# Mutating a minibinder against a Knr4/Smi1-like protein

The target is a Knr4/Smi1-like domain-containing protein from Bacillaceae.

Target sequence: MNKAFKIIEDNIEEADFLGSVEENEIIEAENRLKLQFPESYKQFIKHYGLGDIFGEEIYGLGVEPLGIPSVIWITELLRKEMELPKDYLVIYNSGVNNEYHAIDCNPNENFGSVISFTEGISFKEQEINMEFSSFGEFFLKLLENNN

Starting binder sequence: MSKKEFYKLFSRFRRLREEIEAERGEPVTLKALFEANKDLLRKYLSEKQFEKFKRYSKQGDRR

Structure prediction before any mutation:
Amino acid sequence: MNKAFKIIEDNIEEADFLGSVEENEIIEAENRLKLQFPESYKQFIKHYGLGDIFGEEIYGLGVEPLGIPSVIWITELLRKEMELPKDYLVIYNSGVNNEYHAIDCNPNENFGSVISFTEGISFKEQEINMEFSSFGEFFLKLLENNN
Amino acid sequence: MSKKEFYKLFSRFRRLREEIEAERGEPVTLKALFEANKDLLRKYLSEKQFEKFKRYSKQGDRR
């Protein structure tokens, strides 16, 4: 996460983040969603809350739970619309081909890994591939590719 | 407009849609409400914020 934060701070004019979020708001989100956020994603929320840089938006906290672009809002929406399993946390929409990224929050050796999937097809009806081993890896790659 | 004010404005916009639906007794989309108010929104929002508001209105119509 330190490399990603350096990229943000070196390019702050390209960033539109809401701002820092307190630990208790993260705990409330974890309780509501019934999953644990991985540490690198919590570090992002604590520093930036939610927002975008280089036109790439990361869902997070700092708005009302069902407010856009809350991570709670989008995760609960896709649980309902696509039967997204309860252990996935939706953190990114590329804006292309209805592609989303989610963190796998299952409490096993894959905890914190990032998968991609397509909206408009039921989750269980599509092939799911692990794209990154952590949010931190995903986010750094996203920033480097768009810097 | 400040980044915090932007998100607060969009929250109020969603609430306005709900109030209009309740008053009329028929569905109103955020997209239609955005289009009806886009000249006013352009006046207060940066170009980046305006496009974000438009995008959020489409996303908000999903339920």

Every structure and every verdict on binding here is a computed prediction, not a measurement.

## 1. K3P and F10Y

In the starting binder's first helix, K3 forms a salt bridge with target D16, and F10 rests against target I68. Mutating them to proline and tyrosine is predicted to improve binding, and this variant becomes the reference for further comparisons.

P3 still contacts target D16, while Y10 only grazes target I68. Elsewhere, binder R15 gains a salt bridge with target E64. Proline often fits well at the start of a helix and may steady this one, but the two mutations' effects cannot be separated.

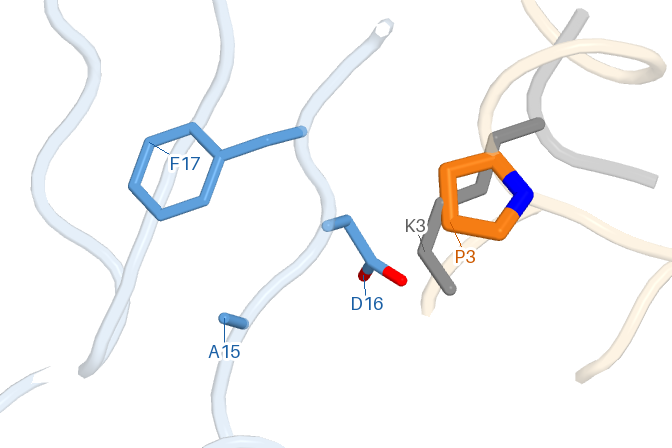
K3P is shown with the old side chain in gray, the new one in orange, and target A15, D16 and F17 in blue. In every panel, a dashed line is a polar contact in that particular model; a bond that most other predictions lack is treated as absent in the text.

## 2. R14E and Q59I

Binder R14 lies against target L66 and hydrogen bonds to its backbone, while Q59, in the third helix, brushes target I68 and W73. The variant is predicted to leave binding about the same, so the reference stands.

E14 loses the hold on target L66, whereas I59 settles against target I68 and W73. Better nonpolar packing at one site may offset the loss at the other.

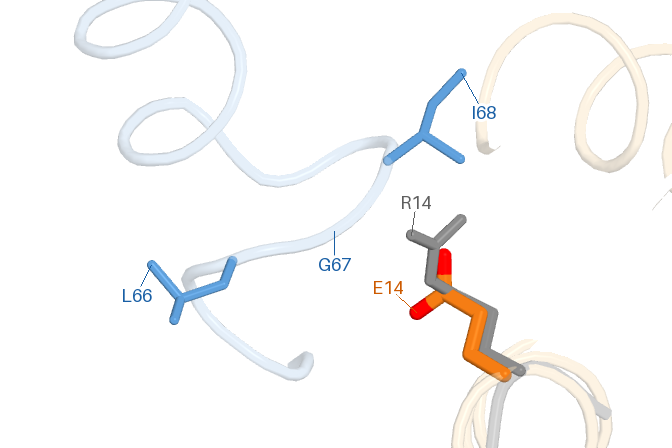
R14E is shown beside target L66, G67 and I68.

## 3. Y7A, Y56N and R62L

Binder Y7 sits among target L18, L50 and P69. In the third helix, Y56 hydrogen bonds to target E57 and covers target I68 and P69, while R62 forms salt bridges with target E81 and E119. These mutations are expected to hurt badly and are dropped.

The variant cannot be placed reliably on the target. Removing two aromatic rings and a positive charge probably strips away too much of the interface, though no single loss can be blamed.

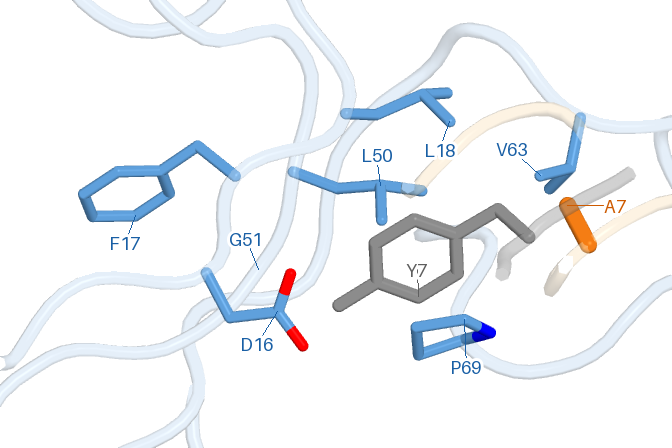
Y7A is shown with target residues including L18, L50, V63 and P69.

## 4. R14M and Q59Y

Binder R14, the partner of target L66, now becomes methionine, and Q59, at the fringe of target I68 and W73, becomes tyrosine. The pair is predicted to strengthen binding, and both mutations enter the reference.

M14 lies along target L66 and G67, and Y59 meets target I68. Binder R62 and R63 also gain backbone hydrogen bonds with target W73 and K80, respectively. This nonpolar stretch of target loop seems to suit greasy and aromatic side chains.

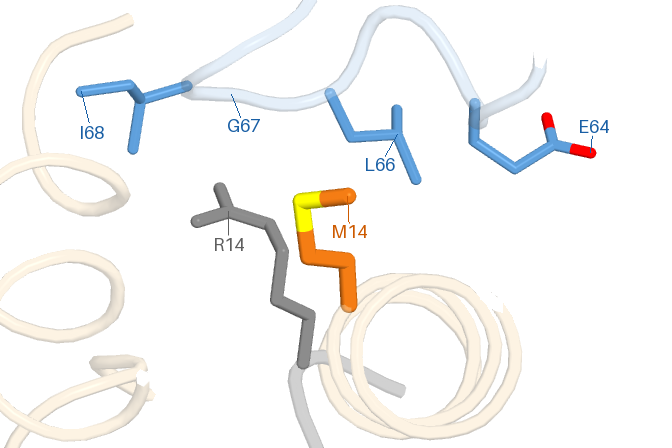
R14M is shown near target E64, L66, G67 and I68.

## 5. Y56I, Y59S and R62T

Three side chains shrink along the binder's third helix. Y56 contacts target E57, I68 and P69, Y59 leans on target I68, and R62 pairs with target E81 and E119. The combination is predicted to impair binding severely, leaving the reference unchanged.

No dependable bound arrangement emerges. The shorter side chains plausibly fail to reach their partners, and threonine has no charge to offer the glutamates.

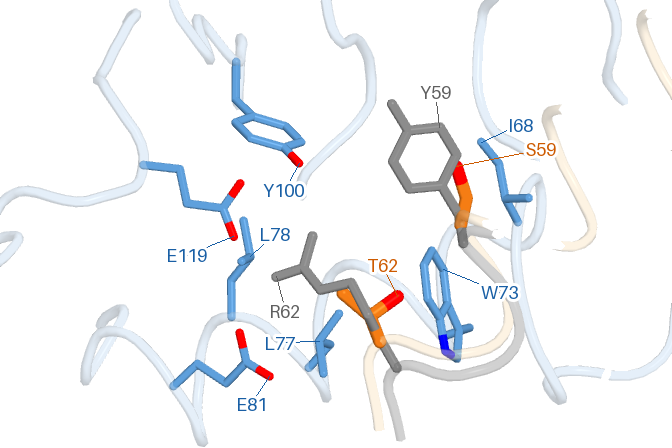
R62T and Y59S are laid onto the reference pose near target I68, W73, E81 and E119.

## 6. K48Y and R63M

Binder K48, in the third helix, forms a salt bridge with target D16, and the terminal R63 makes a backbone hydrogen bond with target K80. Changing both is expected to hurt, and neither mutation is kept.

Y48 instead contacts and hydrogen bonds to target D52, while M63 merely skims target W73. Binder R62 also loses its backbone bond with target W73. The new contact apparently does not repay these losses.

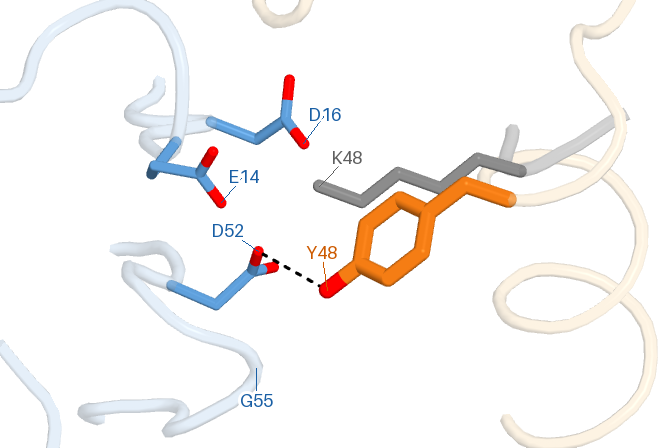
K48Y is shown with target E14, D16, D52 and G55.

## 7. S11A, R15D and R62K

In the binder's first helix, S11 touches target V63 and bonds to the backbone of target E64, whose side chain pairs with binder R15. Binder R62 bridges target E81 and E119. This variant is predicted to weaken binding greatly and is set aside.

A11 has no lasting contact, D15 loses the salt bridge, and K62 keeps its pairing with target E119 but not E81. Poorer charge matching at two acidic sites is a likely cause; arginine's broad tip spans two carboxylates more readily than lysine's does.

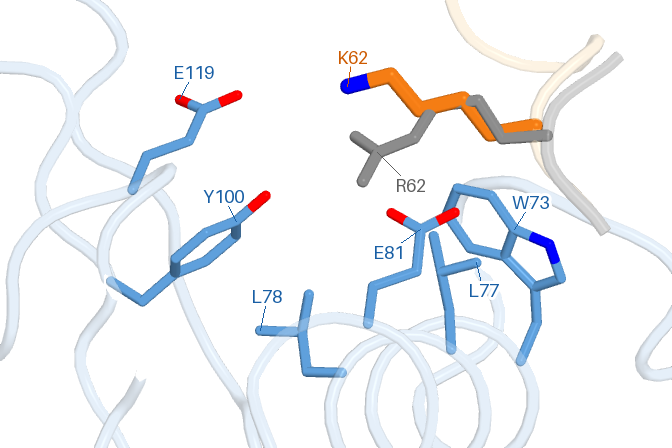
R62K is shown with target residues including L77, E81 and E119.

## 8. S11E, K52E and Y56A

Binder S11 contacts target V63 and E64. In the third helix, K52 pairs with target D52, and Y56 lies across target E57, I68 and P69. Together the mutations are expected to hurt severely, so the reference holds.

The modelled binder finds no convincing position. E52 would bring a negative charge toward an aspartate, and A56 removes both a ring and a hydrogen bond. Either could contribute.

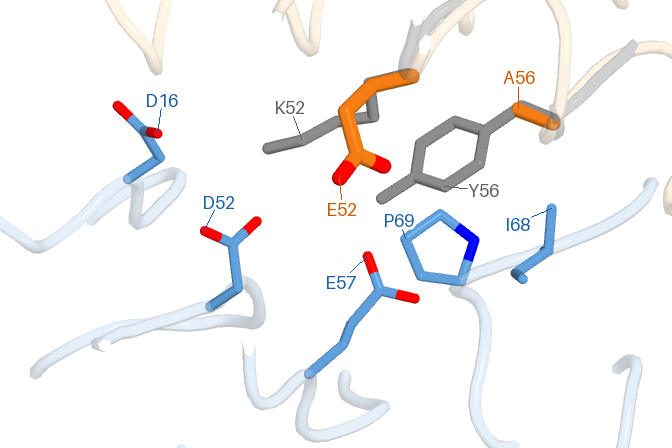
K52E and Y56A are laid onto the reference pose beside target D16, D52, E57, I68 and P69.

## 9. K4P, Y7F and Y56L

Binder K4 just reaches target F17 and L18, Y7 nestles among target F17, L18, L50 and P69, and Y56 engages target E57, I68 and P69. The variant is predicted to impair binding sharply and is discarded.

P4 rests on target L18, and F7 retains most of the tyrosine's packing. L56, however, has only a faint contact with target E57. That makes Y56L the likeliest culprit, suggesting that hydrophobicity alone is insufficient there.

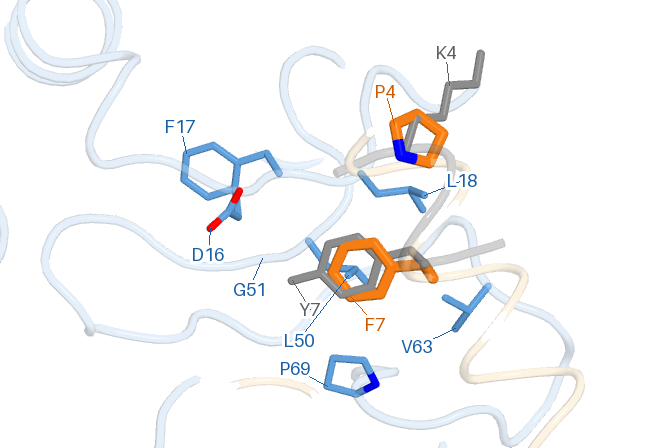
Y7F and K4P are shown with target residues including F17, L18, L50 and P69.

## 10. S11E and F13L

Binder S11 touches target V63 and the backbone of target E64, whereas binder F13 has no persistent target contact. The mutations are expected to make little difference, and the reference stays.

E11 preserves both of serine's contacts, though it brings its charge close to target E64. Binder K52 gains a salt bridge with target D16, which may compensate. This tolerance suggests that variant 8 suffers mainly from K52E, Y56A or both.

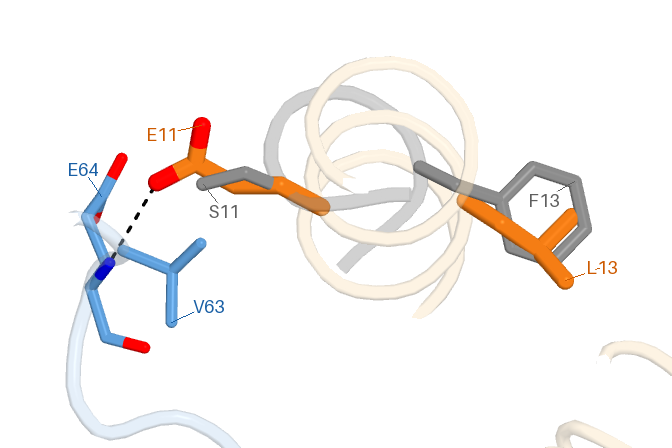
S11E and F13L are shown with target V63 and E64.

## 11. Y10P, R15H and L40I

Binder Y10 lightly touches target I68, R15 pairs with target E64, and L40, in the second helix, makes no steady contact. The three mutations are predicted to weaken binding and are not carried forward.

P10 meets target I68, and H15 keeps only a hydrogen bond with target E64. Binder M14 loses its packing on target L66 and G67, and binder K48 its salt bridge. Unlike P3, a proline in mid-helix may distort the backbone and displace its neighbors.

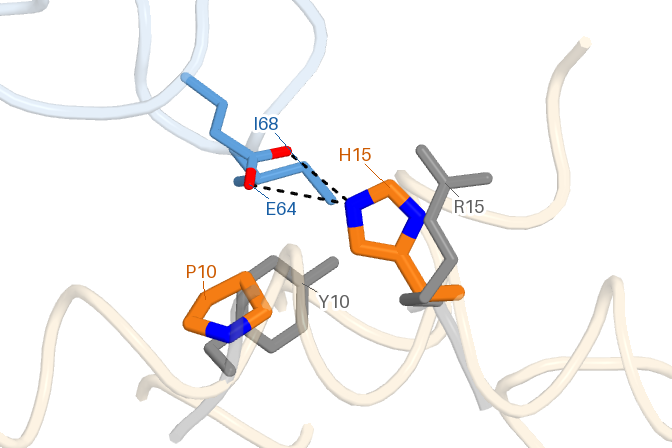
R15H and Y10P are shown near target E64 and I68, with the old binder laid onto the new pose.

## 12. K4N, Y7F and G60N

Binder K4 grazes target F17 and L18, Y7 occupies the patch around target L18 and L50, and G60, in the third helix, scarcely reaches target L66. This set is expected to help, and the variant becomes the reference.

N4 hydrogen bonds to the backbone of target L18, and binder N60 and Y10 both bond to that of target I68. F7 trades target P69 for G51 and V63, and binder M14 spreads onto target V63 and E64, although the binder's tail loses some contacts. Asparagine suits exposed backbone groups, and the new bonds and packing probably act together.

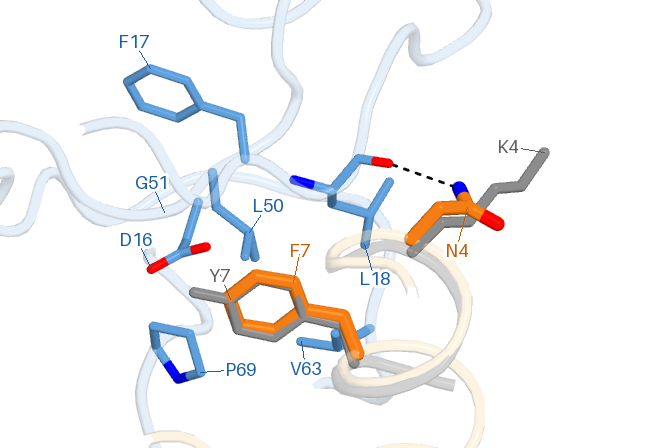
Y7F and K4N are shown with target residues including F17, L18, L50, G51 and V63.

## 13. K48M and Y56F

Binder K48 pairs with target D16, while Y56 hydrogen bonds to target E57 and covers target I68 and P69. Removing the charge and the hydroxyl is predicted to weaken binding drastically, so the reference is retained.

Although both side chains keep roughly their size, the bound position becomes uncertain. Polar interactions therefore seem important here, but this variant cannot tell us which matters more.

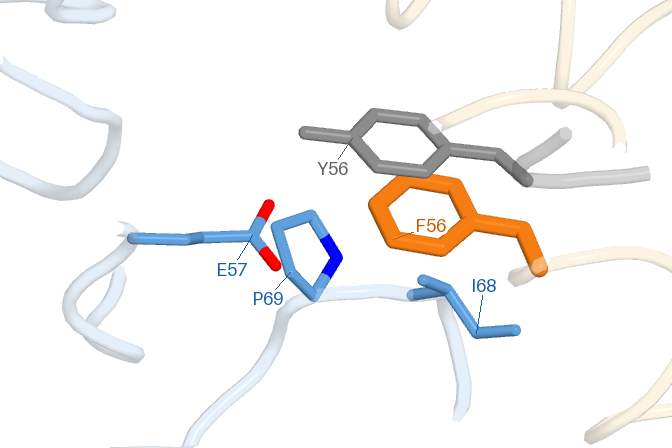
Y56F is shown beside target E57, I68 and P69.

## 14. P3E and R62H

Binder P3 rests on target D16, and R62 links target E81 and E119. With these mutations, predicted binding is much weaker, and both are dropped.

E3 still touches target D16 but now places like charges together, and H62 has no stable partner. Repulsion at one end and a shorter, mostly neutral side chain at the other could each be costly.

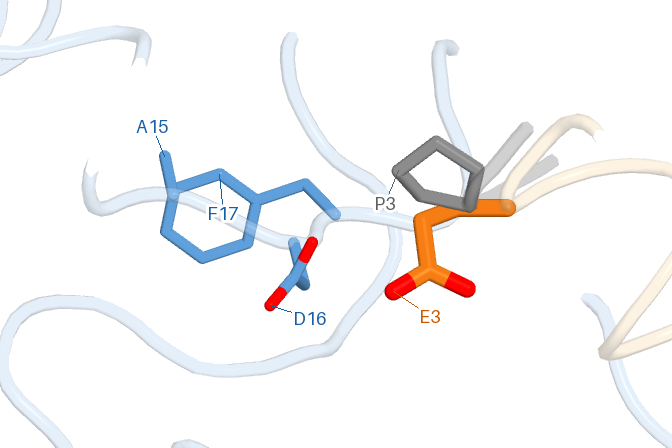
P3E is shown next to target A15, D16 and F17.

## 15. S11M and M14N

Binder S11 bonds to the backbone of target E64, and M14 stretches across target V63, E64, L66 and G67. The pair is expected to hurt greatly and is not adopted.

M11 touches target V63 but lacks the hydrogen bond, and N14 reaches only target L66. Binder F7 also loses target G51 and V63. The loop appears to prefer a polar group at binder position 11 and a longer side chain at 14.

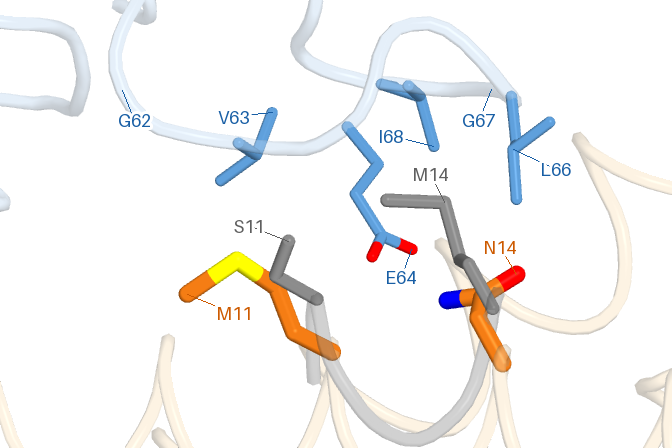
M14N and S11M are shown with target residues including V63, E64, L66 and G67.

## 16. K52Q and Y59I

Binder K52 now bridges target D16 and D52, while binder Y59 contacts target I68 and W73 and hydrogen bonds to target Y100. Replacing them is predicted to impair binding heavily, so the reference remains.

Q52 offers only a hydrogen bond to target D52, and I59 retains only target W73. Since variant 2 tolerates I59, the lost charge is a strong suspect. There, however, isoleucine replaces glutamine, so losing the tyrosine may matter too.

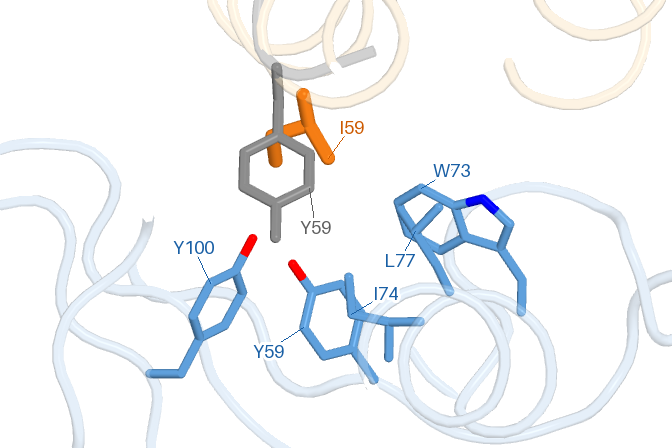
Binder Y59I is shown near target W73, I74, L77 and Y100, with the old binder laid onto the new pose.

## 17. N4K, Y10F and N60G

Binder N4 hydrogen bonds to the backbone of target L18, and binder Y10 and N60 to that of target I68. Restoring the starting residues is predicted to weaken binding, and the reference is kept.

F10 still lies against target I68, but those backbone bonds disappear, and binder F7 slips from target F17, G51 and V63 toward P69. The polar side chains plausibly help, as a group, to position the binder.

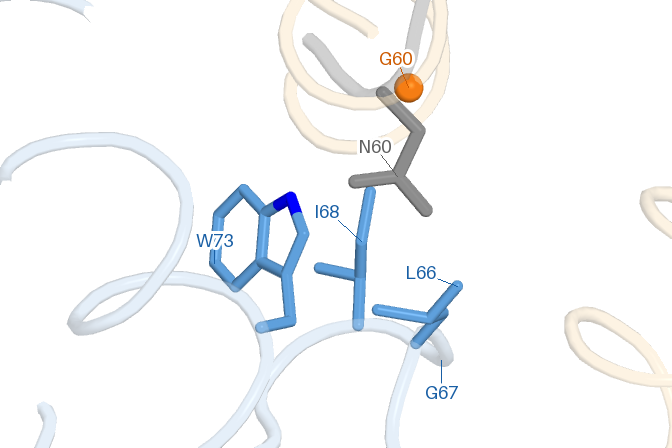
N60G is shown with target L66, G67, I68 and W73.

## What this target wants from a binder

The best design is variant 12, predicted to bind far better than the start. It carries K3P, K4N, Y7F, F10Y, R14M, Q59Y and G60N.

Final binder sequence: MSPNEFFKLYSRFMRLREEIEAERGEPVTLKALFEANKDLLRKYLSEKQFEKFKRYSKYNDRR

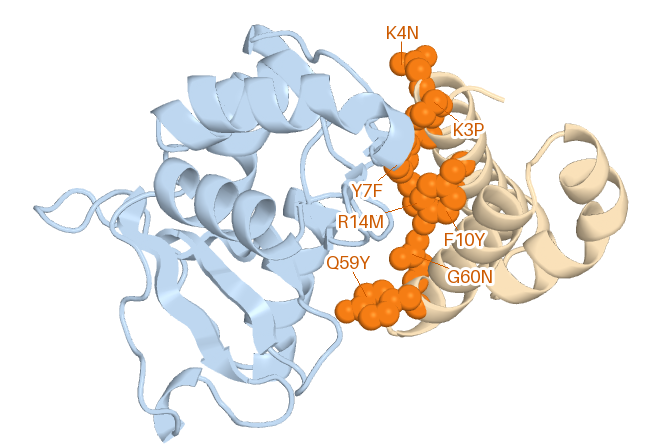
The final complex is shown with the target in pale blue, the binder in pale orange, and side chains that differ from the start as orange spheres.

On the binder's first helix, the predictions favor an aromatic ring at position 7 against target L18 and L50, and a long nonpolar side chain at 14 along target V63 to G67. They also favor hydrogen bonds to the target's backbone from binder N4, Y10 and S11, joined by N60 on the third helix.

That helix does best with tyrosines at 56 and 59, which both cover target I68 and bond to target E57 and Y100, respectively. Positive charges are favored opposite the target's acidic sites: binder R15 at target E64, binder K48 and K52 around target D16 and D52, and binder R62 between target E81 and E119.

The predictions argue against removing these charges, placing acids near target D16 or D52, or putting proline in mid-helix. Above all, every variant that replaces binder Y56 or R62 is predicted to bind far worse. Because mutations always come in groups here, each position's role remains an inference.